Interviewer: The target is CysO-cysteine peptidase, from bacteria: MLRIPDDLYREMVEHGLREFPNEACGLLAGRDGVPVRFFAMRNLDASPVSYRLDPKEQLRVFDLMDEEGWDLLGIFHTHTHSEAYPSETDLRLAFYPDAYYLVMSLSDRERPELRAFRIVDGEVTEEELEIG

The starting binder is a nanobody: EVQLQASGGGFVQPGGSLRLSCAASGSTFSSNARGWFRQAPGKEREFVSAINSGPSGYSYYADSVKGRFTISRDNSKNTVYLQMNSLRAEDTATYYCAPVLNGLFGDDYDYWGQGTQVTVSS

Here is the predicted structure of the unmutated complex.
Amino acid sequence: MLRIPDDLYREMVEHGLREFPNEACGLLAGRDGVPVRFFAMRNLDASPVSYRLDPKEQLRVFDLMDEEGWDLLGIFHTHTHSEAYPSETDLRLAFYPDAYYLVMSLSDRERPELRAFRIVDGEVTEEELEIG
Amino acid sequence: EVQLQASGGGFVQPGGSLRLSCAASGSTFSSNARGWFRQAPGKEREFVSAINSGPSGYSYYADSVKGRFTISRDNSKNTVYLQMNSLRAEDTATYYCAPVLNGLFGDDYDYWGQGTQVTVSS
Repeated sequence: MLRIPDDLYREMVEHGLREFPNEACGLLAGRDGVPVRFFAMRNLDASPVSYRLDPKEQLRVFDLMDEEGWDLLGIFHTHTHSEAYPSETDLRLAFYPDAYYLVMSLSDRERPELRAFRIVDGEVTEEELEIG
Repeated sequence: EVQLQASGGGFVQPGGSLRLSCAASGSTFSSNARGWFRQAPGKEREFVSAINSGPSGYSYYADSVKGRFTISRDNSKNTVYLQMNSLRAEDTATYYCAPVLNGLFGDDYDYWGQGTQVTVSS
């Protein structure tokens, strides 16, 4: 089960809406399973159907997490026209079995839907998610 | 800046073995997965194997190397190893180690260094 504070959730929504109609992406840092910071990141694909983190930005964020004693808690992206569920491409690129994969659907931008998953060897398990 | 150094390549006969090493300096890979990629002349770079540094310790393999290659990590040396057994001519390539990042396909190869050559020939 993952609990996301309201302020971090708002950052995710605002980032997703700012990047729309392109997919937005980002990283969620945590400590002992508790979210501490959301990193809104650039989608190098600049695409409504795919995302790709900037490798230099990702490495910089990971270095910062190590300096602060934080763990990679979640990997976030949006779907602009489909449900909040990992695509086959998302499954192939899932190398972080210990992180939550956070997928937000913006198919209804007035009602964003966020779901959390674990992805292990291509197998998807939905995780309980609470906002607030 | 993180620096990754791949080593351990060489010339080997089919069916032989080699062990590659990927040593990291700059200390900050505790949350990052590391992996091996390879590129033969005239071909695109392809994924070989990756190991996650998290509690689960999961290892990932391309289908072409499953059962023959084993990836492992020695955190005390900040080093990832690729044990390559039952080598075949088609395994001939330059092998690179890199952080496994979402979207590391295409033009970002400058992070990969020079790599280490593996040549499998009778």

Where do they meet?

Designer: With each chain numbered sequentially, the binder's CDR1 and CDR3 loops meet a helical stretch of the target, P55 to D66, while CDR2 lies against the target's F95 to D98 loop. Nothing is measured in a lab: structures and outcomes alike are computed.

Interviewer: The first trial is N52D/L101F/N102I. What happens to affinity?

Designer: Predicted affinity increases, making this the working design. In CDR3, N102 meets only target Y51, whereas isoleucine enters a hydrophobic pocket of L27, L53, F62, I75 and Y96. F101 extends leucine's contact with target Q58 to P55 and L59. In CDR2, D52 loses a hydrogen bond to target F95's backbone and sits near the like-charged D98. Nonpolar burial plausibly outweighs that, though no substitution is isolated.

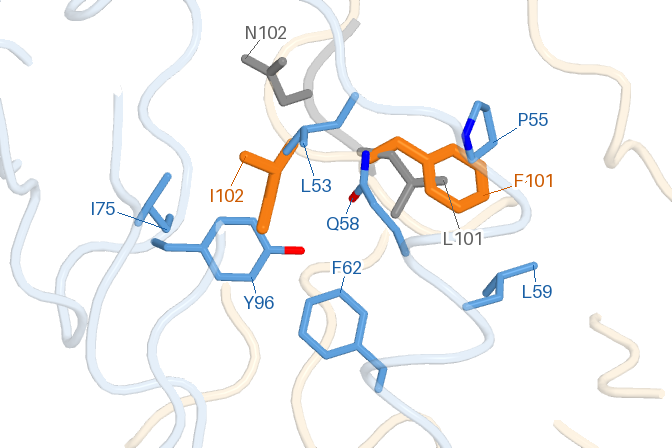
N102I and L101F near target L53, P55, Q58, L59, F62, I75 and Y96, with old side chains gray, new ones orange and target residues blue. Here and below, any dashes link polar atoms that lie close in one sampled model; the discussion ignores those that don't recur across predictions.

Interviewer: How is binding affected by N32L, in CDR1?

Designer: Positively, in the prediction, so it is kept. Leucine gives up asparagine's hydrogen bond to target Y96 but still rests against F62, whose ring probably prefers a nonpolar neighbor.

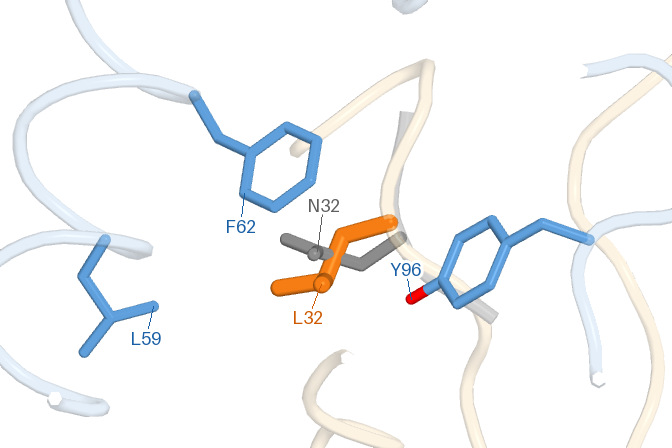
N32L beside target L59, F62 and Y96.

Interviewer: Is the I102M variant likely to gain or lose affinity?

Designer: Likely to lose it, so isoleucine stays. Methionine reaches much the same pocket and keeps the backbone hydrogen bond to target Q58. The stiffer, branched isoleucine may simply fit better.

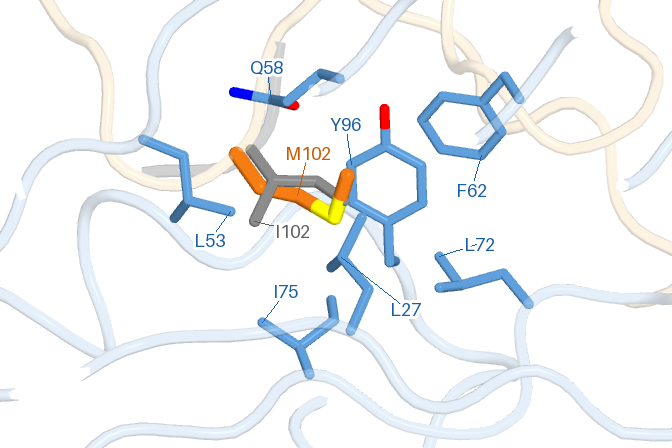
I102M among target L27, L53, Q58, F62, L72, I75 and Y96.

Interviewer: Would you class T28Y as enhancing, neutral or detrimental?

Designer: Enhancing, as modelled, and it joins the working design. In CDR1, threonine hydrogen-bonds to target D66, while tyrosine only grazes it, so the contacts don't explain the gain.

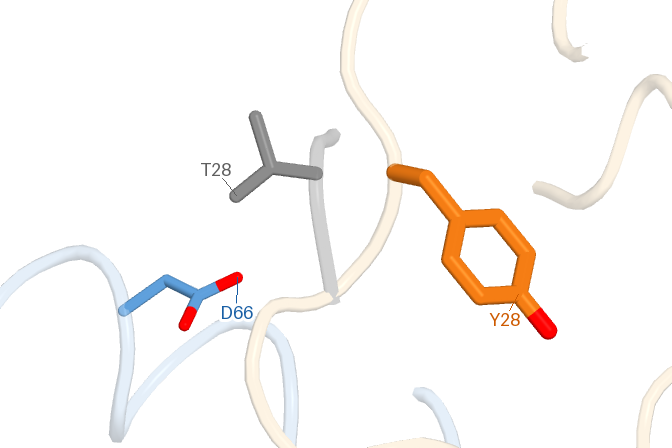
T28Y near target D66.

Interviewer: Evaluate S31R, also in CDR1.

Designer: Computed affinity decreases, and serine stays. Arginine forms salt bridges with target D66 and D71, but serine's hydrogen bond to the L72 backbone goes. Binder S30 also loses its bonds to D66, and binder F29 leaves F62. The long side chain seems to unsettle its neighbors.

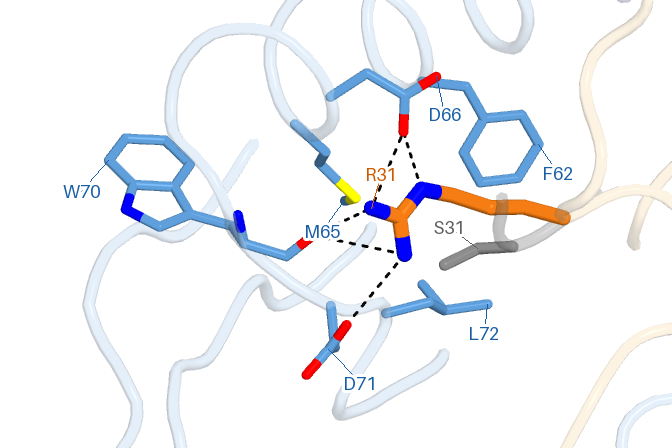
S31R with target F62, D66, W70, D71 and L72.

Interviewer: What does F29I/G54N/P55H do to binding?

Designer: It weakens predicted binding greatly and is dropped. In CDR1, I29 keeps phenylalanine's contacts with target L59 and F62 but misses D63. In CDR2, N54 gains a hydrogen bond to target D98, while H55 hardly reaches that residue, which proline lay against. Replacing glycine and proline could reshape the loop, but the blame can't be divided.

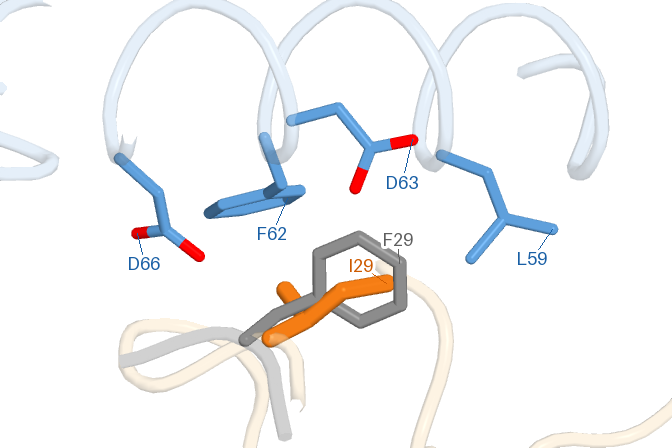
F29I beside target L59, F62, D63 and D66.

Interviewer: Should A50I gain or lose affinity?

Designer: Likely neither, and alanine remains. Both side chains touch target F95 from CDR2, but with isoleucine the binder's framework F47 loses that ring, perhaps trading one contact for another.

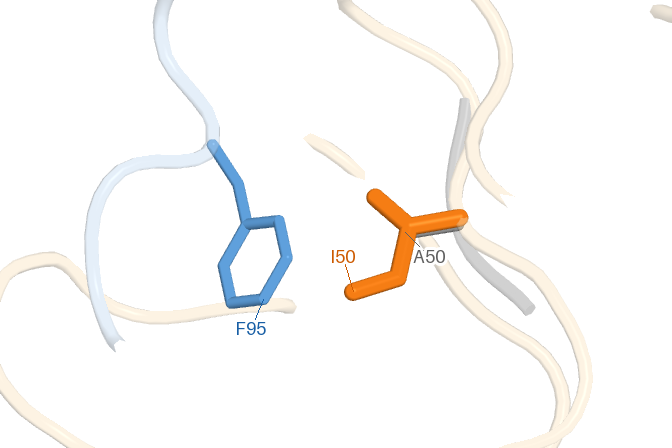
A50I next to target F95.

Interviewer: How would you classify S53A?

Designer: Neutral in the prediction, so it isn't adopted. Neither serine nor alanine makes lasting contact with the target from this CDR2 position.

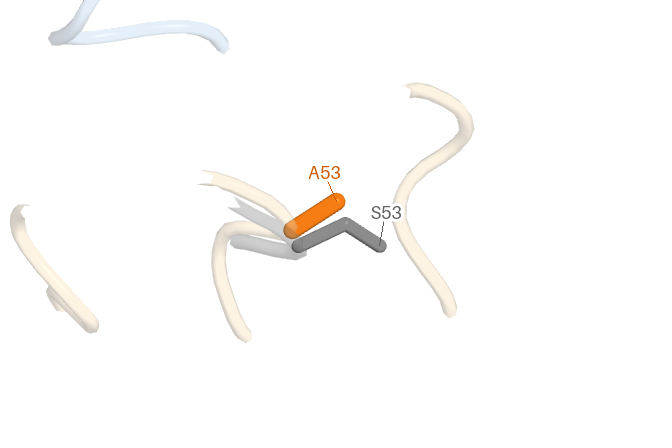
S53A, with no target residue close enough to draw.

Interviewer: What is the effect of Y58L, further along CDR2?

Designer: There is no discernible effect on predicted affinity, and tyrosine stays. It touches target V120 and hydrogen-bonds to D121, whereas leucine settles against P97. Those outlying contacts appear replaceable.

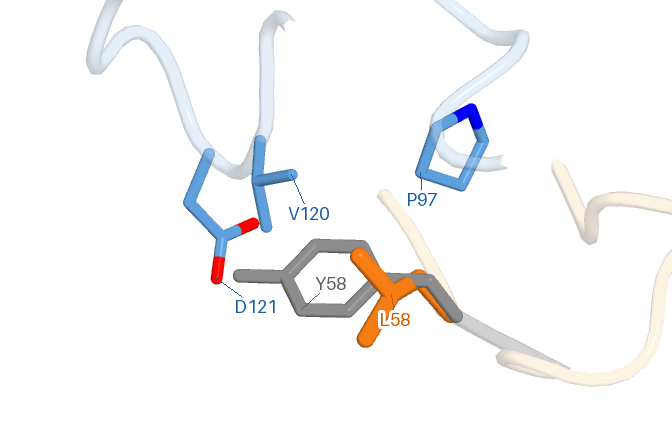
Y58L near target P97, V120 and D121.

Interviewer: How does binding respond to S31T/L32F/Y109N?

Designer: Negatively, as computed, so the set is discarded. T31 loses the hydrogen bond to target L72, and N109, in CDR3, pulls away from target P55. F32 adds target Q58 and L59 to its F62 contact, but binder F29 loses F62 and D63. CDR1 may be overcrowded, though any of these substitutions could be responsible.

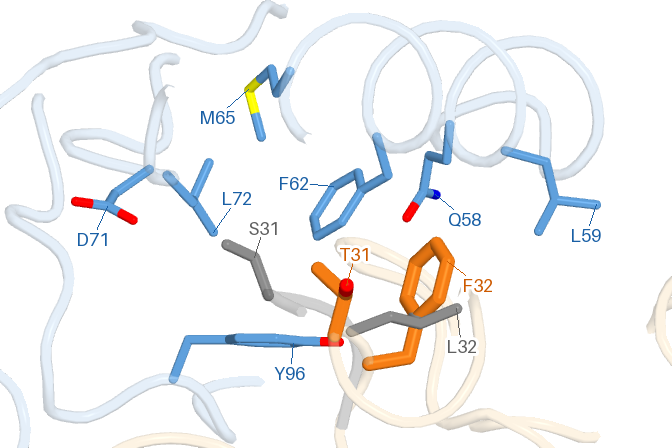
L32F and S31T near target Q58, L59, F62, L72 and Y96.

Interviewer: Assess S31N/I102R/Y109H: a gain or a loss?

Designer: Likely a large loss of affinity, so the working design stands. N31 adds hydrogen bonds to target D66 and W70's backbone but leaves F62, and H109 loses tyrosine's hold on target P55. R102 abandons the hydrophobic pocket for a salt bridge with target D90. I suspect the vacated pocket, though that isn't tested alone.

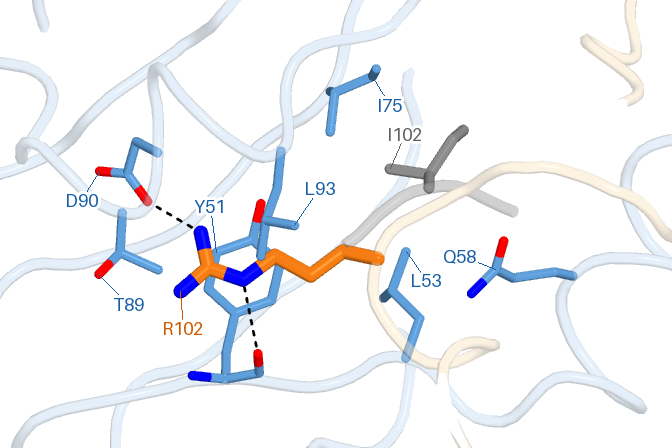
I102R with target Y51, L53, Q58, I75, D90 and L93.

Interviewer: And how would you class Y109H by itself?

Designer: Enhancing, by prediction, and it is carried forward. Histidine lies against target P55 as tyrosine does, and binder D108 gains a salt bridge with target R52. The smaller ring may let that pair meet. This suggests the previous loss comes from the substitutions at 31 or 102.

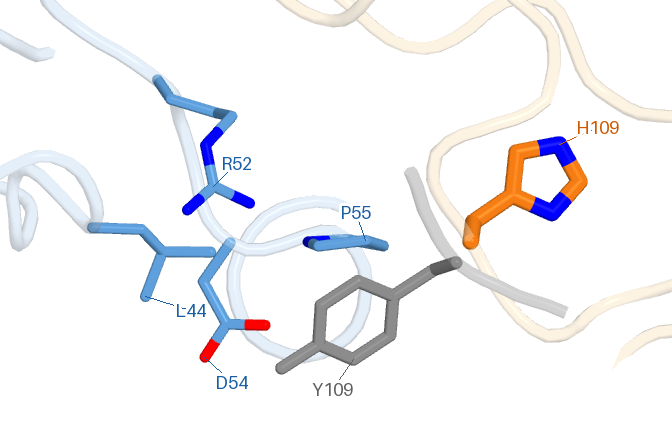
Y109H near target R52, D54 and P55.

Interviewer: Evaluate L32N, which restores the starting residue.

Designer: Modelled affinity decreases sharply, so leucine stays. Asparagine still touches target F62 and recovers its hydrogen bond to Y96, but binder F29 loses D63 and binder S30 loses its backbone bond to D66. Leucine probably helps seat the whole of CDR1.

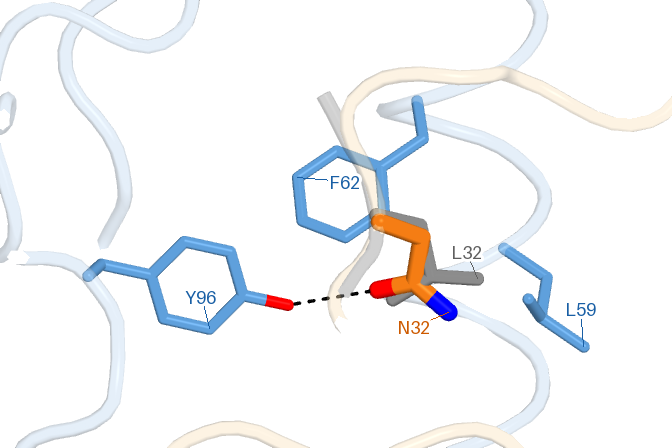
L32N beside target L59, F62 and Y96.

Interviewer: How is binding affected by V100M, in CDR3?

Designer: Negatively, in the prediction, and valine is retained. Both touch target F95 and hydrogen-bond to Y96 through their backbone, so the contacts offer no explanation. Methionine's flexibility might carry a cost.

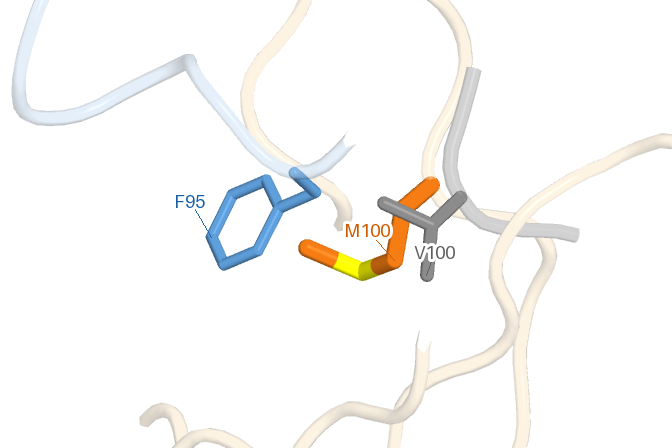
V100M against target F95.

Interviewer: Is L32I/D52Y/G103Y likely to gain or lose affinity?

Designer: Likely to lose a great deal, so it is set aside. I32 still meets target F62, and Y52 removes the charge clash with target D98. In CDR3, glycine only brushes the target, whereas Y103 pushes in against Y51, L53 and I75 and hydrogen-bonds to H77. Yet binder S30 loses its backbone bond to D66, and binder S56 leaves P97. The added bulk may shift the binder, but no single cause is isolated.

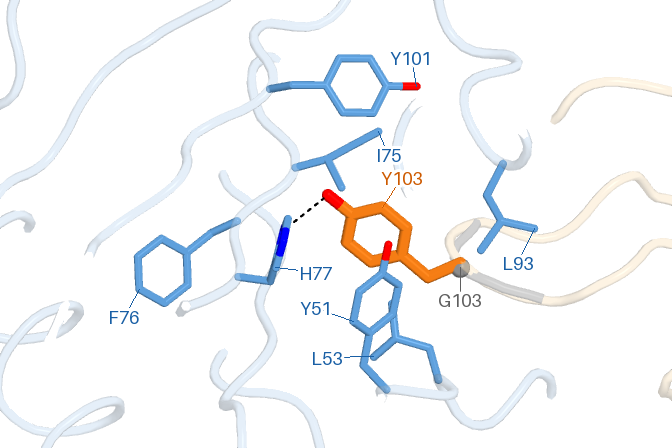
G103Y among target Y51, L53, I75, H77, L93 and Y101.

Interviewer: Which design is best overall?

Designer: The one carrying T28Y/N32L/N52D/L101F/N102I/Y109H. It is predicted to bind far better than the start, with a confidently modelled interface. Its sequence is: EVQLQASGGGFVQPGGSLRLSCAASGSYFSSLARGWFRQAPGKEREFVSAIDSGPSGYSYYADSVKGRFTISRDNSKNTVYLQMNSLRAEDTATYYCAPVFIGLFGDDHDYWGQGTQVTVSS

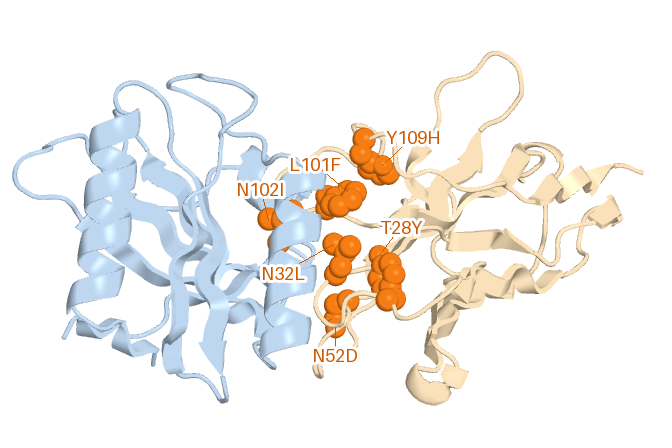
The whole final complex, with the target pale blue, the binder pale orange and side chains that differ from the start as orange spheres.

Interviewer: So what does this target want from a binder?

Designer: The predictions favor well-fitted nonpolar side chains: isoleucine at 102 in the hydrophobic pocket, leucine at 32 against target F62, and valine at 100 on target F95. In the best design, binder F29 and F101 cover the target's helix around L59, while binder S30, S31 and S56 supply hydrogen bonds to D66, L72 and D98. Histidine is favored at 109, beside the salt bridge from binder D108 to target R52, and so is tyrosine at 28, for unclear reasons. Positions 50, 53 and 58 tolerate the substitutions tried.

The predictions disfavor methionine at 100 or 102, asparagine at 32 and arginine at 31. Arginine at 102 and tyrosine at 103 are suspect, though seen only in combinations. Extra salt bridges and hydrogen bonds don't appear to pay when they displace existing packing.